Antibody variants against a Mesorhizobium DUF982 protein

The antibody covers a mostly helical surface of a DUF982 domain-containing protein from an unclassified Mesorhizobium. The helices present several leucines among charged side chains, and a loop containing proline, histidine and arginine connects them.

The target sequence is: MRSKRFRKPVVVQPGRIDRDRVVASVFDAADVLLHEWPRPHSPMRRRALEACLAVLRDQKPPRIARQAFVTAAKDARILLRDPG

The starting Fv is: VH: EVQLVQSGAEVKKPGESLKISCKGSGYTPLIPYDGWVRQMPGKGLEWMGYISLGTGRTRYSEKFKVQVTISADKSISTAYLQWSSLKASDTAMYYCARNIDIVFLDDILAVWGQGTLVTVSS VL: DIVMTQTPLSLSVTPGQPASISCRSSQSLLGSDGYTYLHWYLQKPGQSPQLLIYEVSNRFSGVPDRFSGSGSGTDFTLKISRVEAEDVGVYYCMQRLGWRPTFGQGTKVEIK

Backbone model:
Amino acid sequence: MRSKRFRKPVVVQPGRIDRDRVVASVFDAADVLLHEWPRPHSPMRRRALEACLAVLRDQKPPRIARQAFVTAAKDARILLRDPG
Amino acid sequence: EVQLVQSGAEVKKPGESLKISCKGSGYTPLIPYDGWVRQMPGKGLEWMGYISLGTGRTRYSEKFKVQVTISADKSISTAYLQWSSLKASDTAMYYCARNIDIVFLDDILAVWGQGTLVTVSS
Amino acid sequence: DIVMTQTPLSLSVTPGQPASISCRSSQSLLGSDGYTYLHWYLQKPGQSPQLLIYEVSNRFSGVPDRFSGSGSGTDFTLKISRVEAEDVGVYYCMQRLGWRPTFGQGTKVEIK
């Protein structure tokens, strides 16, 4: 089974200011995109979900989903930390 | 074929605990979620909460947040709905539902279990 | 919470005649991505709900083409062009714009 983890986690704050979310895998990213994402849903959210599915289908490496997730998180203004 | 098979009907008394199950067979979505829906007798559908089988994370509708616990055993593709102390008002049909990858951009409860009837009476 | 309101709540239809069910949301279901997060389900007597239509107008796999969905923003319609005996049951609209979906109250369709 191929690893679906990110080499370096991303930290976001998608909801109330009481807790950061550490996104360390494609599954974490998908969970945030699907169920913790601020409204209204943007095109960047859909692109990040598509990237997550491509990684889960073994069509792309995990870093592709990570990059798409970071782009979406910046657009939604929930990105706290991206060490690269 | 994709199926969700739920545990059988339950007849319980107020104050008793209960854990019902929802087991997936055949197809497994790439990003698996299990949602729970209550249907009180003669009433409509009420979403209760979900669990990510991939991460183990849960979220609950505010109405159900302290009343039930949702859990999973991902090694057997099974989600659970659990009460520590049943009330007569918990009498209802309970469904589990899961996403599928065809509708991958929206977690829309695409595949449903057959339901578990829970009856709580003195 | 987004409130979903269906009309009518009950509908008796002569076999072979059309049926139309309306669903209204308390706020727009249109995302900035251009997609509308509105779905339809059918619960046949004694059965669990089944997905019919997703994202307003897309029929789910195995759903006959006599079922169609339309609408935008806050107003949505499910149509059955020719009602058959197997179409009897309760129809629900459901929104999932965010993490918490909500259902309409249901529309019971019967054959008279």
């Amino acid at each position: 089974m191929r690893s679906k983890r990110f080499r370096k986690p991303v930290v976001v704050q998608p909801g109330r200011i009481d807790r950061d979310r550490v996104v360390a895998s494609v599954f974490d990213a998908a969970d945030v995109l699907l169920h913790e994402w601020p409204r209204p849903h943007s095109p960047m959210r859909r692109r990040a979900l598509e990237a997550c599915l491509a990684v889960l289908r073994d069509q792309k490496p995990p870093r592709i989903a990570r990059q798409a997730f970071v782009t979406a998180a910046k657009d939604a203004r929930i990105l706290l930390r991206d060490p690269g | 074929e994709v199926q969700l098979v739920q545990s059988g009907a339950e007849v319980k008394k107020p104050g008793e605990s209960l854990k019902i199950s929802c087991k997936g067979s055949g197809y497994t979505p790439l990003i698996p979620y299990d949602g729970w829906v209550r249907q009180m007798p003669g009433k409509g559908l009420e979403w209760m909460g979900y669990i990510s089988l991939g991460t183990g994370r849960t979220r609950y509708s505010e109405k159900f947040k302290v009343q039930v616990t949702i859990s999973a055993d991902k090694s057997i593709s099974t989600a659970y709905l659990q009460w520590s102390s049943l009330k007569a008002s918990d009498t209802a049909m309970y469904y589990c539902a899961r996403n599928i990858d065809i509708v991958f951009l929206d977690d829309i409860l695409a595949v449903w279990g057959q339901g578990t009837l829970v009856t709580v009476s003195s | 919470d987004i409130v979903m309101t269906q009309t009518p709540l009950s509908l008796s239809v002569t076999p072979g005649q059309p049926a139309s069910i309306s669903c209204r949301s308390s706020q727009s279901l249109l995302g900035s991505d251009g997609y509308t997060y509105l779905h339809w389900y059918l619960q046949k007597p004694g059965q669990s709900p089944q997905l019919l239509i997703y994202e307003v107008s897309n029929r789910f796999s195995g759903v006959p083409d006599r079922f169609s969905g339309s609408g935008s923003g806050t107003d949505f319609t499910l149509k059955i062009s020719r009602v058959e005996a197997e179409d009897v049951g309760v129809y629900y609209c459901m929104q999932r714009l965010g993490w918490r979906p909500t259902f309409g109250q249901g529309t019971k369709v019967e054959i008279k």

Every structure and binding effect here is computed, and nothing has been measured. Numbering runs sequentially along each chain. Antibody residues are labelled heavy or light, and the parent sequence is the best design so far.

Round 1 makes light D33S/E55R. Both original carboxylates form salt bridges with target R46, and light D33 also pairs backbone to backbone with target H41. Predicted affinity falls. The variant has no reliable pose, but removing both acids and putting a positive charge near an arginine is a plausible cause.

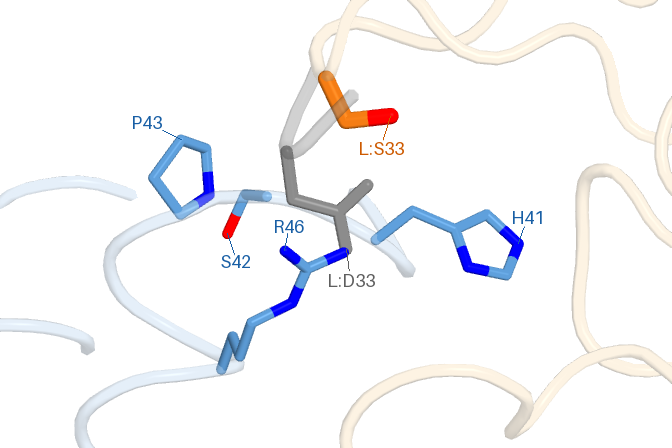
Light D33S is shown with the old side chain gray, the new one orange, and target H41, S42, P43 and R46 blue. Dashes in these pictures mark polar contacts in a single prediction; the text follows the consensus of the predictions, so the two can differ.

Round 2 combines heavy S52K with light D33F. The serine only grazes target D31, while the aspartate pairs with target R46. Computed binding goes down sharply, and the antibody cannot be placed with confidence. The missing salt bridge or the added bulk at either site could be responsible.

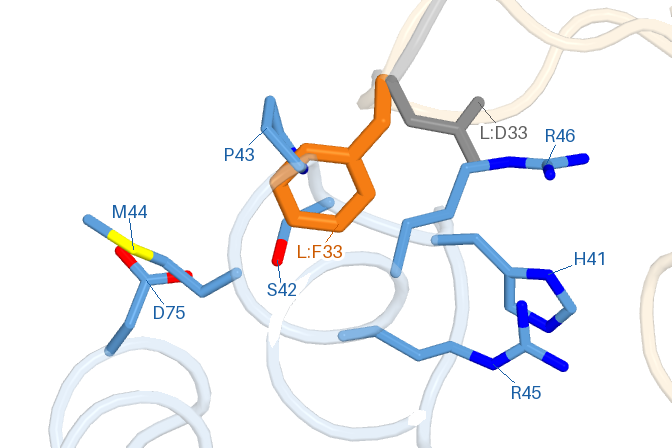
Light D33F is laid onto the earlier design's pose, beside target H41 through R46 and D75.

Round 3 tests light Y35D alone, replacing a CDR-L1 ring that lies against target R46. The predicted loss is large. No dependable pose emerges, but the result suggests that R46 needs aromatic packing here and that another acid is no substitute.

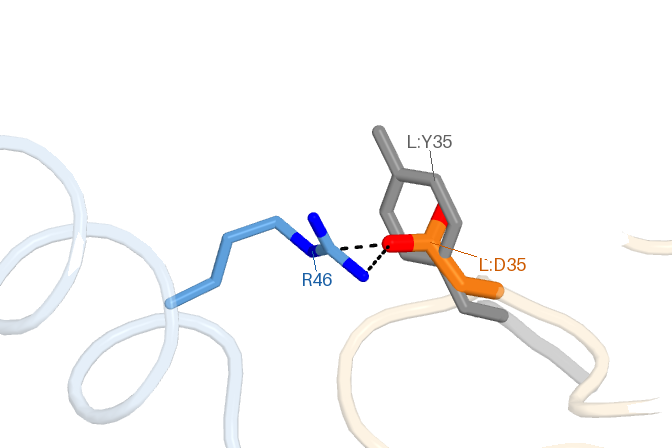
Light Y35D appears with target R46.

Round 4 makes heavy R57N/I100P. Heavy R57 bridges to target D31 and E36 while lying against target R21, and heavy I100 has no persistent contact. The pair is predicted to impair binding. With the pose uncertain, either the lost charge pairs or a proline distorting CDR-H3 might explain it.

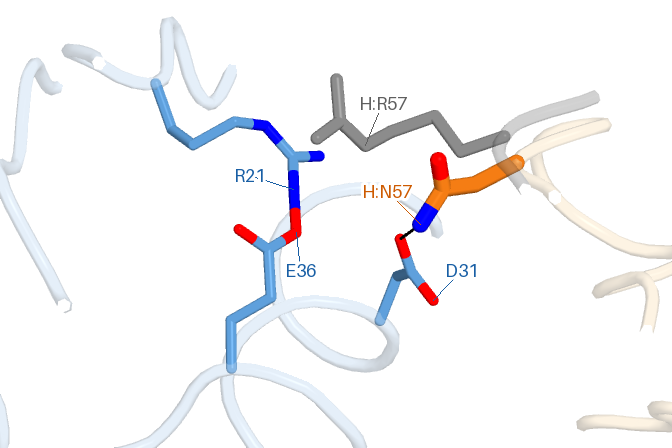
Heavy R57N is drawn with target R21, D31 and E36.

Round 5 pairs heavy D106L with light R96K. The CDR-H3 aspartate just reaches target L34, and the CDR-L3 arginine hydrogen bonds to target H35. Predicted affinity rises substantially, and this becomes the parent sequence. Heavy L106 nestles among target L34, L49 and L53, while light K96 bonds to the backbone of L34. Elsewhere, heavy S52 gains a hydrogen bond to target D31 and some packing shifts. Exchanging a charge for a hydrocarbon beside a leucine patch is the likeliest benefit, although the two mutations are not separated.

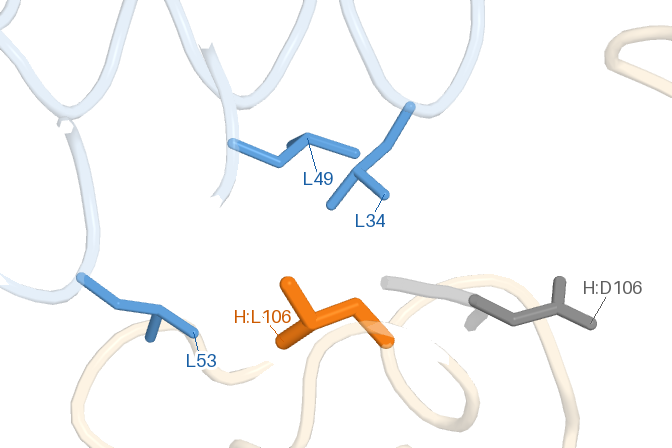
Heavy D106L is shown with target L34, L49 and L53.

Round 6 makes heavy D101G/F104P and light S32T/L97R. The old heavy residues rest on target L53 and R46, respectively, and the light pair holds the target loop from R39 to H41. Computed binding is essentially unchanged, so the parent sequence stays. The backbone bonds at these sites survive and light T32 adds a bond to the backbone of target S42, but heavy Y33 loses its bonds to target D31 and light R97 sits near the like charge of target R39. These effects may cancel.

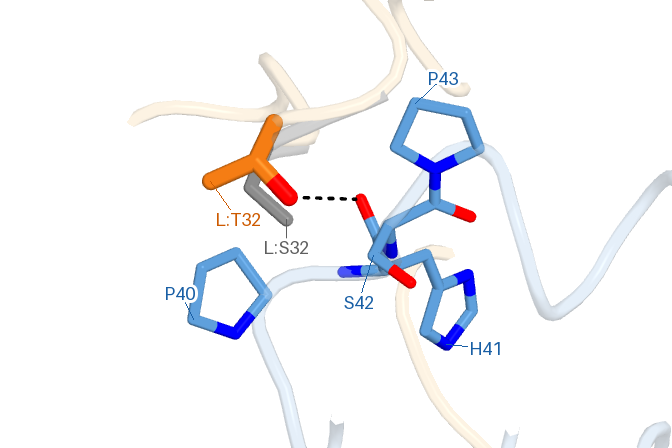
Light S32T appears beside target P40, H41, S42 and P43.

Round 7 takes heavy R57N by itself. In the current parent sequence, the arginine pairs with target E36 and lies against target R21. Predicted affinity holds level, and the mutation is not kept. Asparagine hardly reaches either residue, so it may shed an attraction and a repulsion together. This casts suspicion on the proline in round 4, though the background differs.

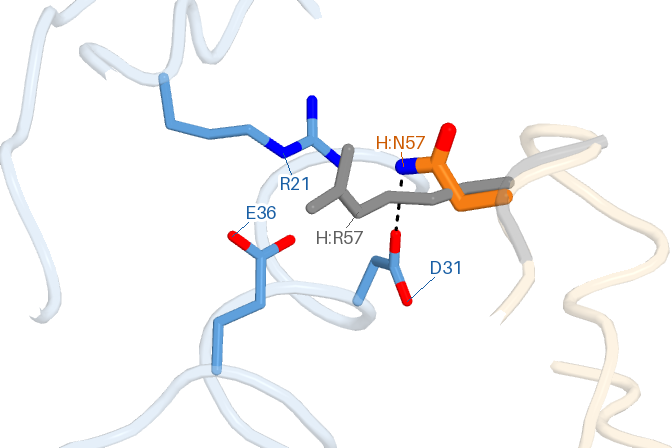
Heavy R57N is shown near target R21, D31 and E36.

Round 8 makes heavy L106Y, replacing the leucine that contacts target L34, L49 and L53. The variant is predicted to bind more weakly. Tyrosine keeps L34 and L49 but loses L53, and heavy Y33 and S52 lose their hydrogen bonds to target D31, which now pairs with heavy R57. The larger, more polar ring probably fits the patch poorly and disturbs its neighbours.

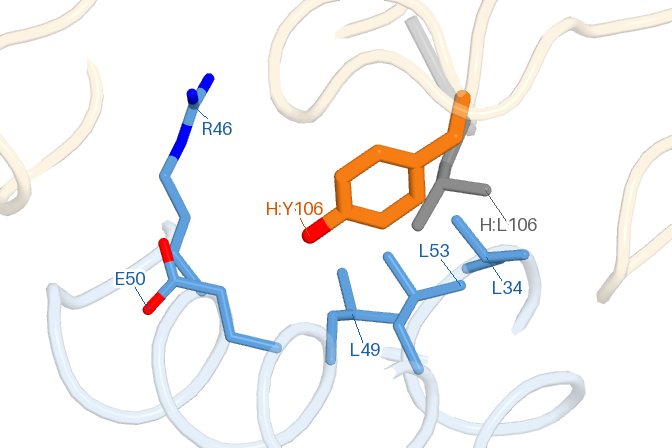
Heavy L106Y is drawn among target L34, R46, L49, E50 and L53.

Round 9 combines heavy V103Y with light S32W/K96D/L97E. The valine touches target E50, the lysine bonds to the backbone of target L34, and the serine and leucine hold the target loop around H41. A large predicted loss follows, with no trustworthy pose. Two bulky rings and two new acids offer several explanations, and none can be singled out.

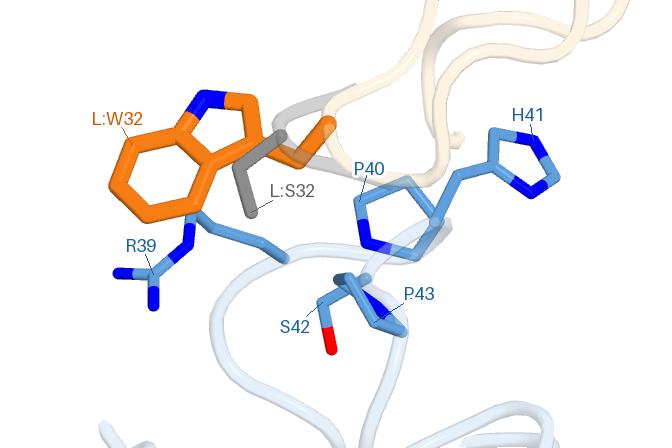
Light S32W appears with target R39 through P43.

Round 10 makes heavy F104V, where the phenylalanine leans on target R46. Computed binding goes up, and the valine joins the parent sequence. It still packs against R46, and light S32 loses one hydrogen bond to target H41. The contacts do not explain the gain, though a smaller residue may fit more easily beside that crowded arginine.

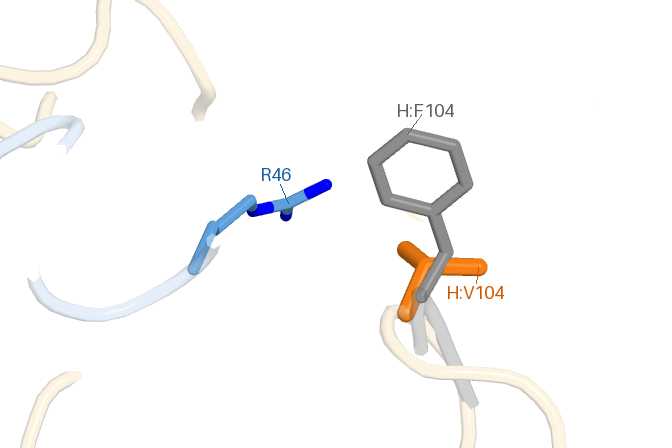
Heavy F104V is shown next to target R46.

Round 11 makes heavy G54W/V104D and light D33S/Y37Q. The glycine skims target F27, the valine and aspartate contact target R46, and the tyrosine rests on target H41. Predicted affinity falls steeply, and the antibody adopts a different pose. Heavy W54 lies on target L49, L53 and L56, heavy D104 pairs with R46, light S33 moves to target P38 and R39, and light Q37 makes no lasting contact. Tryptophan may compete for the leucine patch just as the light chain loses its anchors.

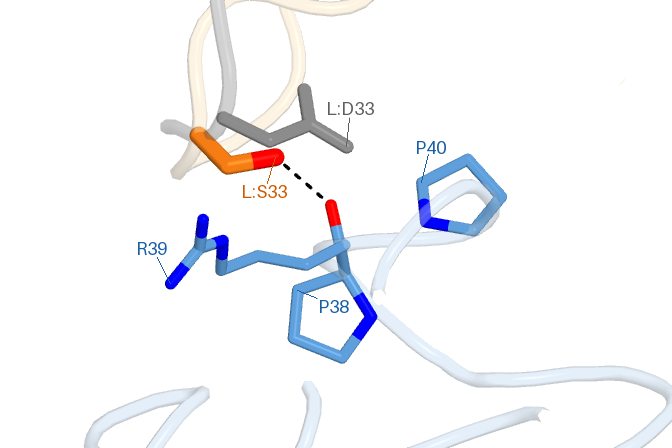
Light D33S is shown with target P38, R39 and P40, with the old binder laid onto the new pose.

Round 12 makes heavy G54Y/V104S and light Q27W/L30I. Heavy G54 and light Q27 only brush target F27 and R39, respectively, heavy V104 packs against target R46, and light L30 has no stable contact. The variant is predicted to bind more tightly, and all four mutations enter the parent sequence. Heavy Y54 now packs against F27 and heavy S104 hydrogen bonds to R46, while the light substitutions add no contacts. The heavy pair therefore looks the likelier source, but neither mutation is isolated.

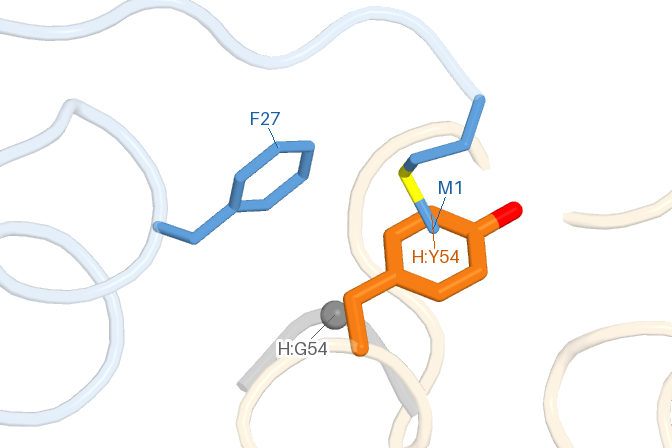
Heavy G54Y is drawn with target M1 and F27.

Round 13 tests heavy Y54N, replacing the ring that meets target F27. There is no clear predicted gain or loss, and tyrosine stays. Asparagine also packs against F27, so the contact apparently does not require an aromatic residue.

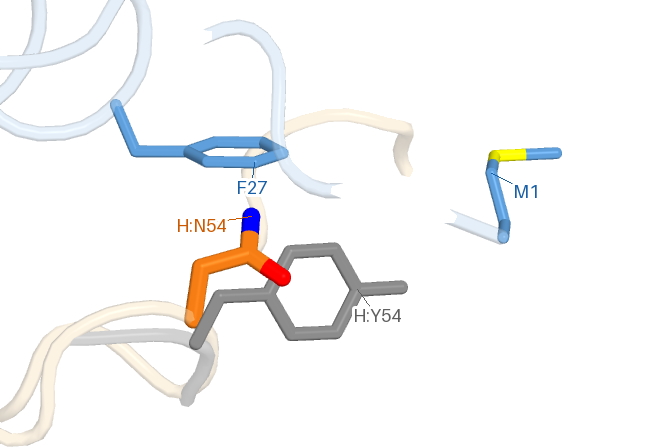
Heavy Y54N appears beside target M1 and F27.

Round 14 pairs heavy L30A with light Y37P. The leucine touches target L56, and the tyrosine lies on target H41 and hydrogen bonds to target R46. Computed binding goes down markedly. Alanine still reaches L56, but proline loses the tyrosine's contacts. The light D33 salt bridge to R46 and the light K96 bond to target L34 also disappear. That pattern suggests proline disrupts the light chain's binding surface, although alanine may contribute.

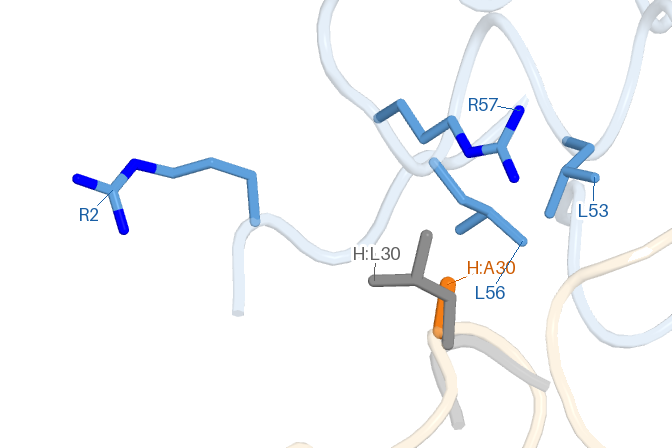
Heavy L30A is shown with target R2, L53, L56 and R57.

Round 15 makes heavy L30S/R57S and light W27Y/S32L. Beforehand, the heavy pair contacts target L56, D31 and E36, light W27 grazes target R39, and light S32 holds target P40 and H41. The set is predicted to impair binding severely. All four new residues make marginal contact at most, and CDR-H3 loses some packing against target L49 and L53. Loosening the leucine patch and the loop together probably accounts for it.

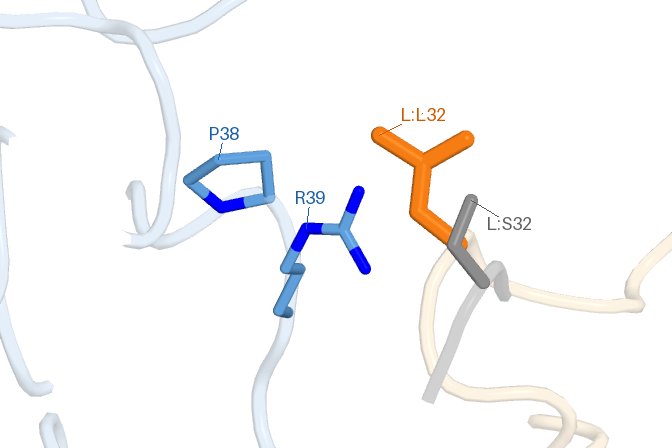
Light S32L is drawn with target P38 and R39, with the old binder laid onto the new pose.

Round 16 makes light W27Q, restoring glutamine where tryptophan scarcely reaches target R39. Predicted affinity is about the same, and the parent sequence is retained. Glutamine is equally peripheral, which suggests tryptophan contributes little in round 12.

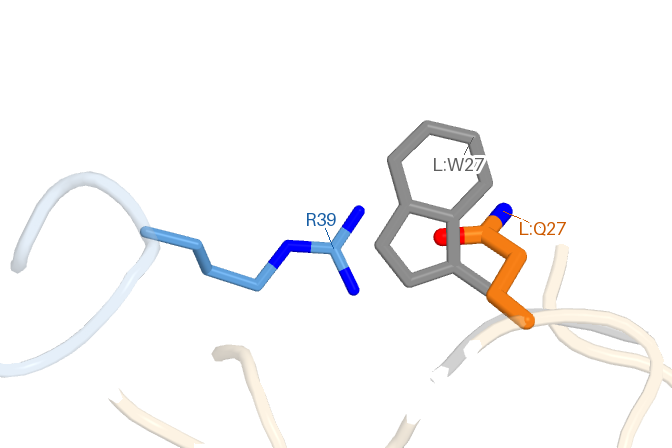
Light W27Q appears with target R39.

The best design comes from round 12 and is predicted to bind much more tightly than the start, with a confidently modelled interface. It carries heavy G54Y/F104S/D106L and light Q27W/L30I/R96K.

Its sequence is: VH: EVQLVQSGAEVKKPGESLKISCKGSGYTPLIPYDGWVRQMPGKGLEWMGYISLYTGRTRYSEKFKVQVTISADKSISTAYLQWSSLKASDTAMYYCARNIDIVSLLDILAVWGQGTLVTVSS VL: DIVMTQTPLSLSVTPGQPASISCRSSWSLIGSDGYTYLHWYLQKPGQSPQLLIYEVSNRFSGVPDRFSGSGSGTDFTLKISRVEAEDVGVYYCMQKLGWRPTFGQGTKVEIK

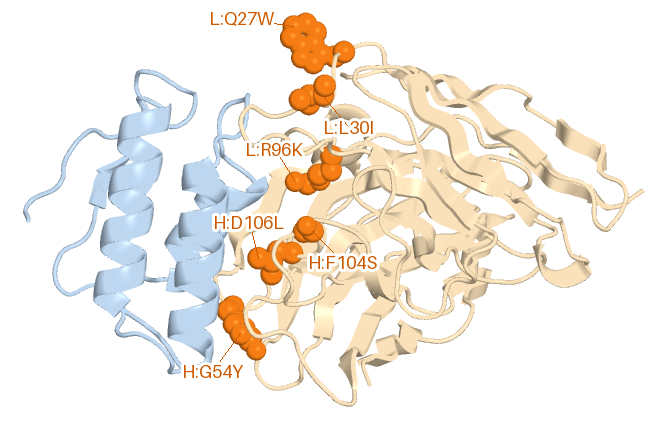
The final complex shows the target pale blue, the binder pale orange, and side chains that differ from the start as orange spheres.

The predictions favor a binder that covers the target's leucines with aliphatic side chains. Heavy 106 prefers leucine to tyrosine against target L34, L49 and L53, and heavy L30 and I31 extend that cover to target L56. Around target R46, the favored arrangement has acids at light 33 and 55, tyrosines at light 35 and 37, and a small neutral residue such as valine or serine at heavy 104. Of those positions around R46, only light 35 and heavy 104 are tested alone.

The best model also holds target D31 through the hydroxyls of heavy Y33, S52 and T55, and target H41 through backbone bonds from light 32, 33 and 97. Heavy 54, heavy 57 and light 27 tolerate the single substitutions tried. The predictions argue against an acid at light 35 and, less directly, against a charge on the leucine patch, bulky residues at light 32, prolines at light 37 or heavy 100, and removal of the acids that meet target R46.